User: A phenylalanine juts from a helix of a bacterial YCII-related domain-containing protein, and a 65-residue minibinder is modelled around its ring. How do the two fit together?

Target: MKSIFIFILLLSVCLTYGQTKDTINLNPNYDQSLADKLGGDDYGMKSYFLVILKTGTNTTTDRELISQSFRGHLYNIDKLVREGKLIVVGPLGENTMNYRGIFILNNIKTIEEAKELLLSDPAIKNSFLDYDVISWYGSAALPEYLPYSDKIWKLKP

Starting binder: DSLMYFRWMSQDEIRKLLQQIYNDLKKRGNDEDAAAVQAVLDDPGLTDYQFKVKSFKHLQEYNNQ

Structure prediction before any mutation:
């Protein structure tokens, strides 16, 4: 009888301690339905791929090839955006690291899949751009800006 | 053809295009337009954006000749 009483008291203390700790760390604004929809973990985060575009090895002065390659670059960007695979994109200003721009890829599971997507880009295929792909841990809410972004452009690139 | 694709190009790539345009304008005897292109190439005071805007304008003008 005395051992059962001690065991019941120890269980009660553990449950109380665990409940207090969980309550202190909870977000009072947490929306489970939204978190599940966006695919967020317990911290509201998910994995993406960051692509760092950099200067490629092609040094040609062929104006038509350069223009066709970068026009095709914009077309490939537009395609990947429409497919929901590219959610952040933009060129970088001139810099000493030869970095040319960034992509953030969404719903891409492997580096190999990411590299296959990038091979469709004529600026990459023709070696005007090269790239690095690295996993990036960001807010699962990141793609939620896209409807607003689509409302604010006047001229199609 | 929009300025947007020039924003993805490096200054080195654009300088190569402008040099080609300069050389062809000189070959045609269009010294005025060649000098305007050279002025962009030689201007150390341009920001990256200003350089790309001015360079794109010269490319458009050249393509309309």
């Amino acid at each position: 009888m005395k051992s059962i009483f001690i065991f019941i008291l120890l269980l009660s203390v553990c449950l109380t301690y665990g409940q207090t700790k969980d309550t202190i760390n909870l977000n009072p604004n947490y929306d489970q339905s939204l978190a599940d929809k966006l695919g967020g973990d317990d911290y509201g985060m998910k994995s993406y791929f960051l692509v760092i575009l950099k200067t490629g090895t092609n040094t040609t002065t062929d104006r038509e090839l350069i223009s066709q390659s970068f026009r095709g670059h914009l077309y490939n960007i537009d395609k990947l955006v429409r497919e929901g695979k590219l959610i952040v994109v933009g060129p970088l200003g001139e810099n000493t690291m030869n970095y040319r721009g960034i992509f953030i890829l969404n719903n891409i599971k492997t580096i190999e899949e990411a590299k296959e997507l990038l091979l469709s880009d004529p600026a990459i295929k023709n070696s005007f751009l090269d790239y690095d792909v690295i996993s990036w841990y960001g807010s699962a809410a990141l793609p939620e800006y896209l409807p607003y972004s689509d409302k604010i452009w006047k001229l199609k690139p | 053809d929009s300025l947007m694709y020039f924003r993805w190009m490096s200054q080195d790539e654009i300088r190569k295009l402008l040099q080609q345009i300069y050389n062809d304008l000189k070959k045609r005897g269009n010294d005025e337009d060649a000098a305007a292109v050279q002025a962009v190439l030689d201007d150390p005071g341009l920001t990256d954006y200003q350089f790309k805007v001015k360079s794109f304008k010269h490319l458009q003008e050249y393509n309309n000749q």

Expert: The structures here are computed rather than measured, so every effect on binding is a prediction too. That ring is target Phe70, touched by binder Tyr5, Trp8, Met9 and Glu13. Beside it, a largely nonpolar pocket lies between the helix and the target's strands. Around these sit the target's charged Arg63, Arg71, Arg100 and Glu94.

User: What does Asp48→Gln do in the binder's fourth helix?

Expert: Predicted affinity is about unchanged, so the starting design stays. Asp48 rests against target Glu94, bringing like charges together. Glutamine removes that repulsion and hydrogen-bonds to the Glu94 backbone, but this apparently better chemistry brings no clear benefit.

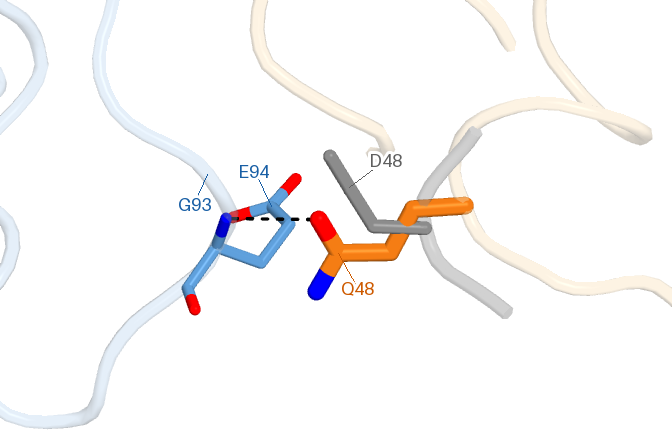
Asp48→Gln, with the old side chain in gray, the new one in orange, and target Gly93 and Glu94 in blue. These views use one predicted model apiece and draw its polar contacts as dashes; the description keeps to bonds found in a majority of the models.

User: And Trp8→Val, in the first helix?

Expert: This mutant is predicted to bind worse. Trp8 fills the pocket lined by target Leu53, Phe70, His73, Ile77, Val89, Gly90, Pro91, Gly101 and Phe103, and makes a backbone hydrogen bond with Arg100. Valine is probably too short to span that space, though the mutant has no reliable placement to inspect.

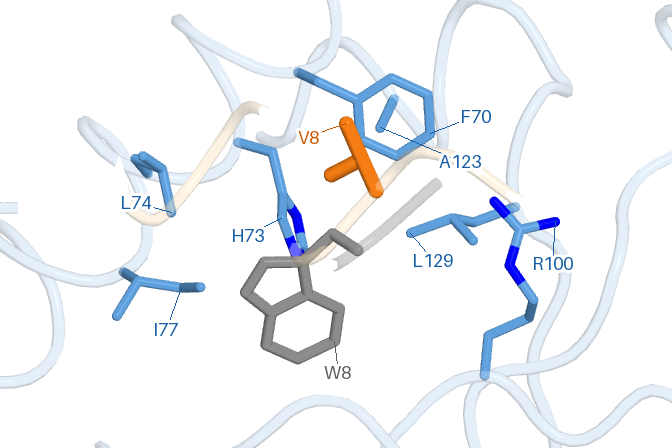
Trp8→Val laid onto the earlier design's pose, near target Phe70, His73, Ile77 and Arg100.

User: What about Met9→Arg, in the loop that follows?

Expert: It comes out behind in the prediction. Met9 lies against target Ile66 and Phe70, and a charged group plausibly suits that greasy patch poorly. How the arginine mutant docks is uncertain, and methionine stays.

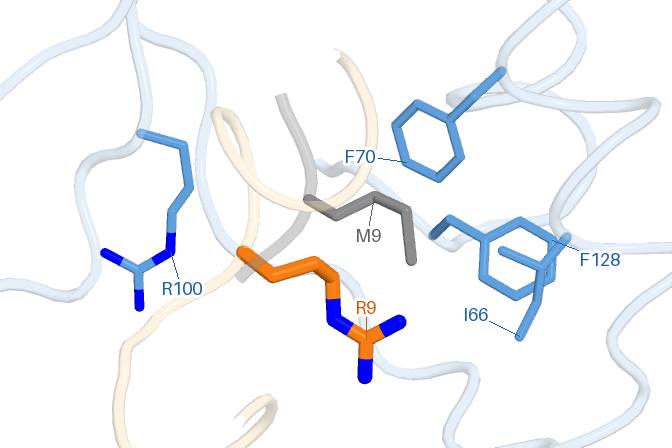
Met9→Arg beside target Ile66, Phe70, Arg100 and Phe128.

User: Suppose Tyr5→Met, in the first helix, comes together with Asp48→Glu?

Expert: Predicted affinity rises sharply, making this the best design so far, and both replacements carry forward. Tyr5 hydrogen-bonds to target Ser67 and touches Phe70 and Leu74, whereas the flexible methionine settles against Phe70 and Arg71. Glu48, longer than aspartate, reaches target Gly93 and bonds to the Glu94 backbone, although the like charges remain close.

Elsewhere, binder Lys16 gains contact with target Ile66 and binder Gln20 bonds to the Arg63 backbone, while binder Arg7, Met9 and Gln11 lose some packing. The interface may be seating itself better, but neither replacement can take the credit alone.

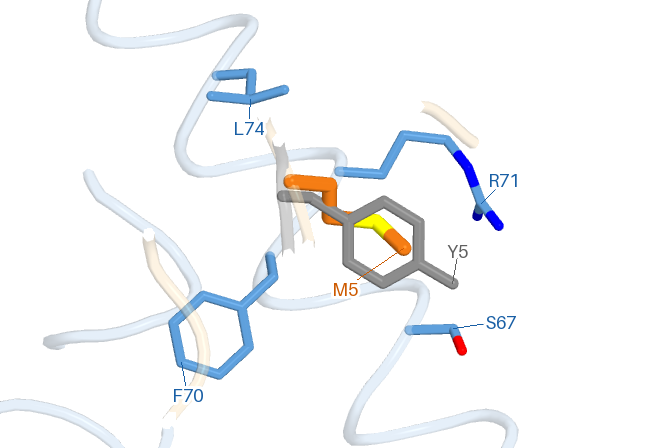
Tyr5→Met among target Ser67, Phe70, Arg71 and Leu74.

User: From there, how does Arg7→His in the first helix fare?

Expert: Predicted affinity falls, so Arg7 stays. Both side chains merely graze target Pro91, and the contacts do not explain the difference.

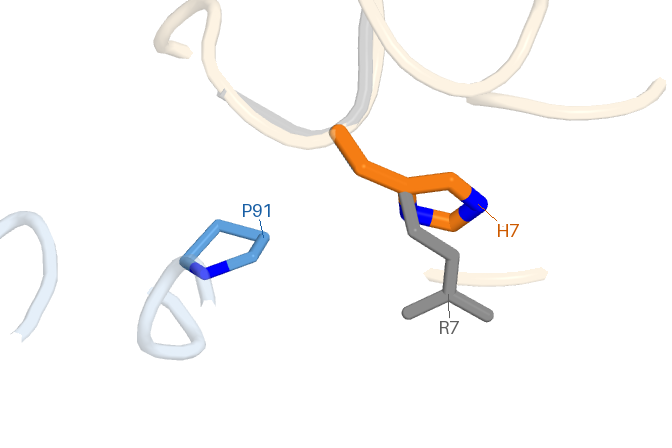
Arg7→His next to target Pro91.

User: What happens with Trp8→Phe?

Expert: The mutant comes out far behind in the prediction, with no dependable docking arrangement. Phenylalanine is aromatic, but smaller than tryptophan and without its ring NH. The pocket seems to need more of the indole than aromatic character alone.

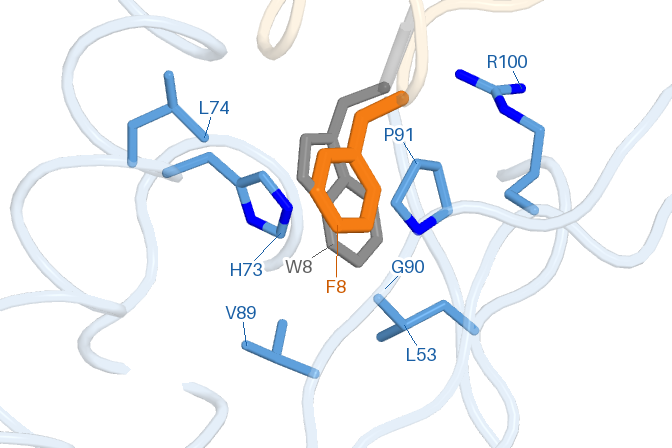
Trp8→Phe among target Leu53, His73, Val89, Pro91 and Arg100.

User: And Glu13→Trp, in the second helix?

Expert: It is predicted to bind much worse. Glu13 both leans on target Phe70 and forms a salt bridge with Arg100. Tryptophan trades these for contact with target Phe128. Some packing appears elsewhere, but the backbone hydrogen bonds from binder Trp8 to Arg100 and from binder Lys16 to target Thr59 disappear. Added bulk apparently cannot repay the lost polar interactions.

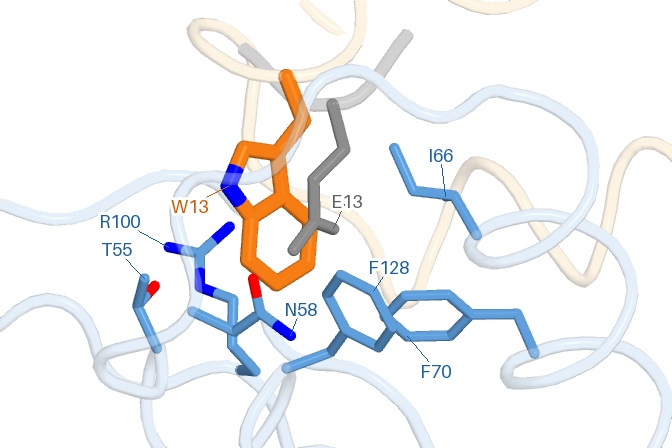
Glu13→Trp near target Ile66, Phe70, Arg100 and Phe128.

User: What does Leu59→Tyr do in the fourth helix?

Expert: It comes out ahead in the prediction and joins the best design so far. Leucine only brushes target Arg63, while tyrosine rests against Ser67. Its longer, hydroxyl-tipped side chain probably suits this polar stretch of the target helix.

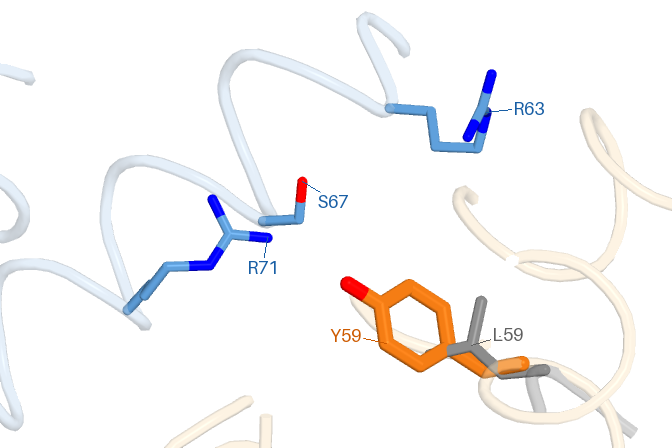
Leu59→Tyr beside target Arg63, Ser67 and Arg71.

User: How about Leu17→Val, in the second helix?

Expert: Predicted affinity rises, and Val17 is carried forward. Both residues touch target Arg63 and Ile66, so the contacts offer no clear explanation. The smaller side chain may simply fit more comfortably between the helices.

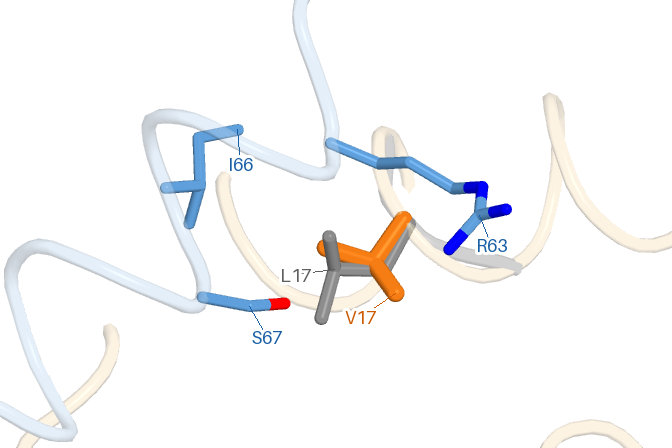
Leu17→Val facing target Arg63, Ile66 and Ser67.

User: What about Asp1→Tyr, at the binder's amino terminus?

Expert: This mutant is predicted to bind worse. Asp1 forms a salt bridge with target Arg71. Tyrosine can lie against that arginine but offers no opposite charge, which likely costs more than a new contact between binder Glu13 and target Ile66 returns.

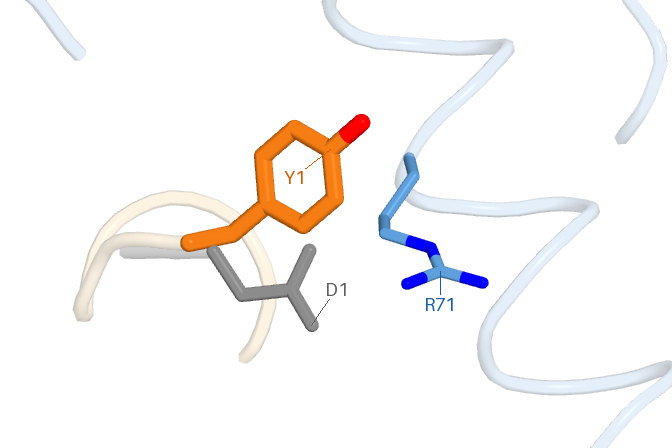
Asp1→Tyr next to target Arg71.

User: How does Trp8→Val behave in the best design so far?

Expert: Predicted affinity falls steeply, and again the binder cannot be placed with confidence. The replacements accumulated elsewhere apparently do not free it from needing tryptophan's reach across the pocket, from target His73 to Phe103.

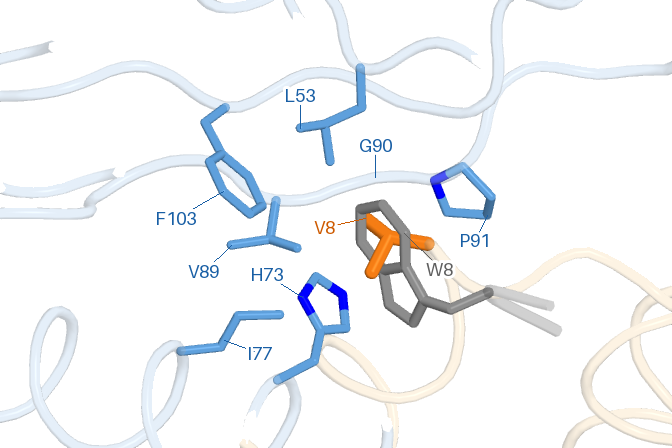
Trp8→Val among target Leu53, His73, Ile77, Val89 and Phe103.

User: What if Glu13→Asn is paired with Val17→Met?

Expert: The pair comes out behind in the prediction, and neither is kept. The short, neutral Asn13 loses the bridge to target Arg100 and only skims Asn58, Ile66, Phe70 and Phe128. Met17 retains valine's partners, Arg63 and Ile66. Binder Arg7, Trp8 and Met9 gain some packing, while Lys16 loses its contact with Ile66. The missing salt bridge is a plausible cause, but extra bulk at position 17 could contribute.

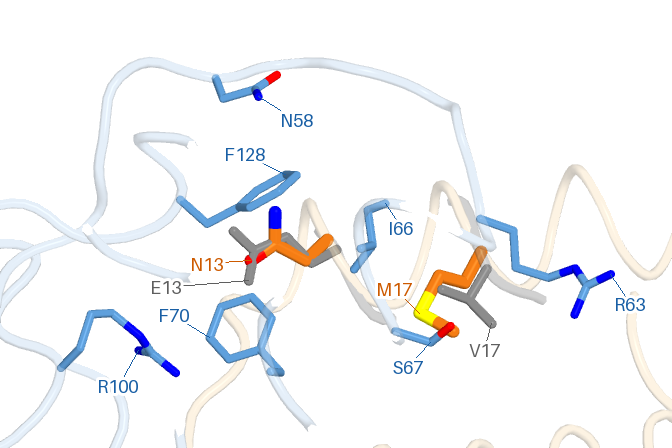
Glu13→Asn and Val17→Met near target Arg63, Ile66, Phe70 and Arg100.

User: And Asp1→Ala?

Expert: Predicted affinity falls. Alanine makes no lasting contact with the target, and a new hydrogen bond from binder Tyr59 to target Arg71 does not appear to replace the salt bridge. With both a small and a large neutral residue behind aspartate, charge looks like the useful property here.

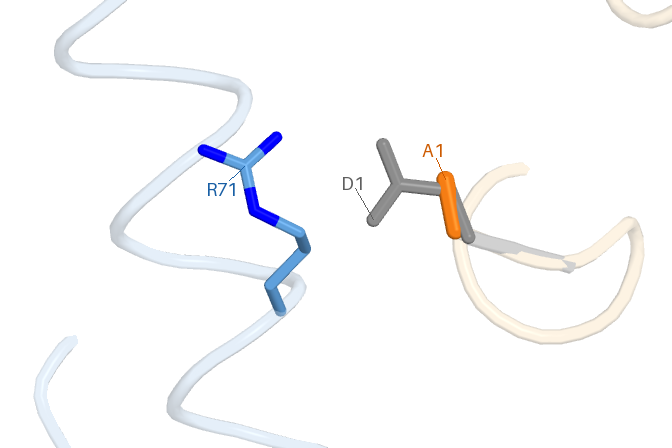
Asp1→Ala beside target Arg71.

User: What comes of combining Asp1→Lys with Met9→Trp?

Expert: This mutant is predicted to bind far worse. Lys1 hardly meets target Arg71 and now shares its charge. Trp9 touches target Ile66, Ser67 and Phe70, where methionine in this design touches just Phe70. However, binder Met5 loses Arg71, Glu13 loses Phe70, and Lys16 loses its bond to the Thr59 backbone. The large ring may displace its neighbours, but its effect cannot be separated from the charge reversal.

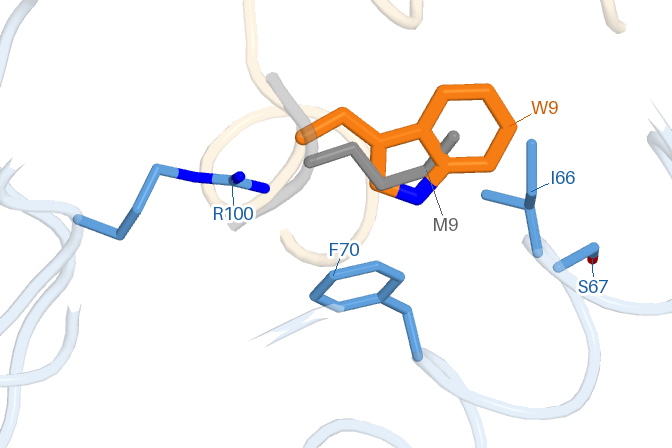
Met9→Trp among target Ile66, Ser67, Phe70 and Arg100.

User: What does Glu48→Ser do?

Expert: It comes out about level in the prediction, so Glu48 stays. Serine gives up target Gly93 but still touches and hydrogen-bonds to Glu94, without the repulsion. Together with the glutamine result, this suggests a tolerant position, and hints that Met5 matters more in the earlier paired replacement.

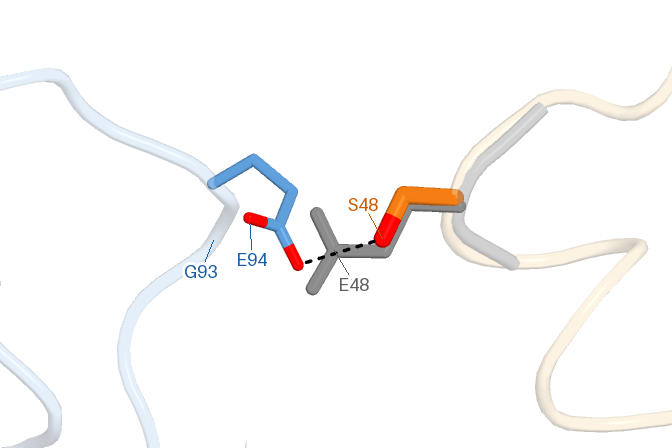
Glu48→Ser beside target Gly93 and Glu94.

User: How does Glu13→Ile fare?

Expert: Predicted affinity falls. Isoleucine keeps contact with target Phe70 and adds Ile66, but cannot pair with Arg100. Binder Lys52 now sits close to that arginine's like charge, and the backbone hydrogen bonds from binder Trp8 to Arg100 and Gln20 to target Thr61 are lost. Glutamate may therefore help balance the local charge as well as form a bridge.

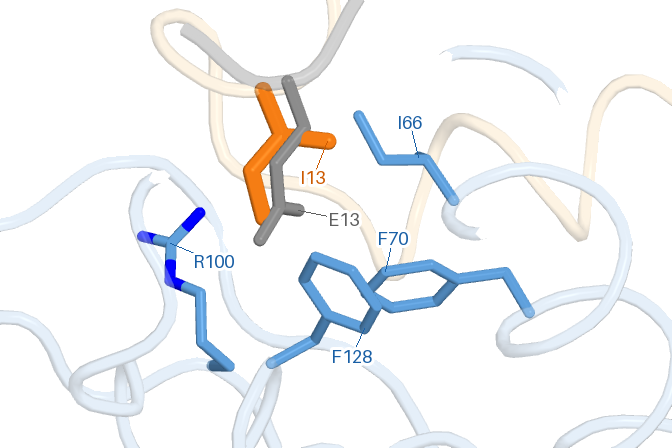
Glu13→Ile near target Ile66, Phe70, Arg100 and Phe128.

User: And Glu13→Tyr?

Expert: It is predicted to bind worse. Tyrosine spreads over target Thr55, Ile66, Phe70 and Phe128 and bonds to the Asn58 backbone. Yet Arg100 again loses both its salt bridge and its hydrogen bond with binder Trp8, and has binder Lys52 nearby. Broader contact seems to be worth less here than the matching charge.

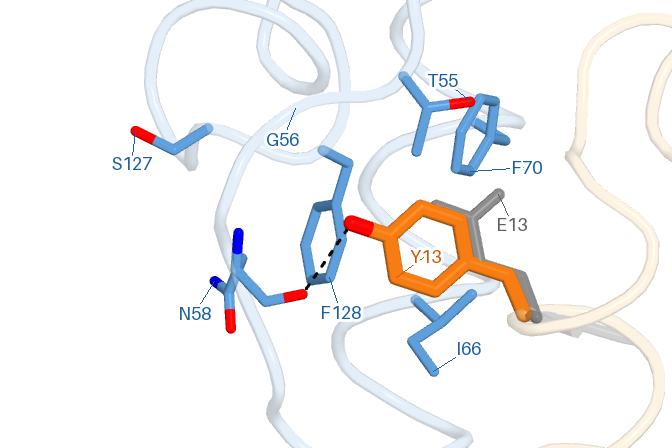
Glu13→Tyr among target Thr55, Asn58, Ile66, Phe70 and Phe128.

User: Which design is best overall?

Expert: The one carrying Tyr5→Met, Leu17→Val, Asp48→Glu and Leu59→Tyr. It is predicted to bind far better than the starting design, and its interface is modelled with confidence.

Its sequence is: DSLMMFRWMSQDEIRKVLQQIYNDLKKRGNDEDAAAVQAVLDDPGLTEYQFKVKSFKHYQEYNNQ

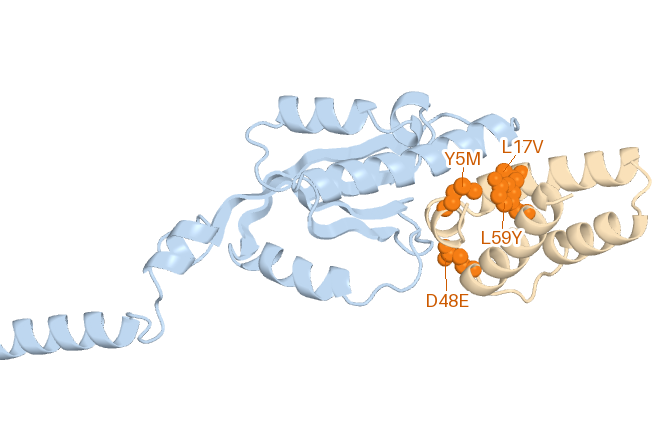
The whole final complex, with the target in pale blue, the binder in pale orange, and side chains that differ from the start as orange spheres.

User: So what does this target want from a binder?

Expert: The predictions favor a tryptophan at binder position 8, filling the pocket beside target Phe70, with acidic residues at positions 1 and 13 to pair with target Arg71 and Arg100. Along the target helix, they favor flexible, nonpolar methionines at 5 and 9 against Phe70, although the support for Met5 comes from a paired replacement. They also favor a compact valine at 17 against Arg63 and Ile66, and a tyrosine at 59, which hydrogen-bonds to target Ser67 in the final model. Position 48 accepts several polar side chains, while arginine is preferred to histidine at 7 for no evident reason.

The predictions argue against shrinking Trp8, putting arginine at position 9, or trading either salt bridge for a neutral side chain, even one that touches more of the target.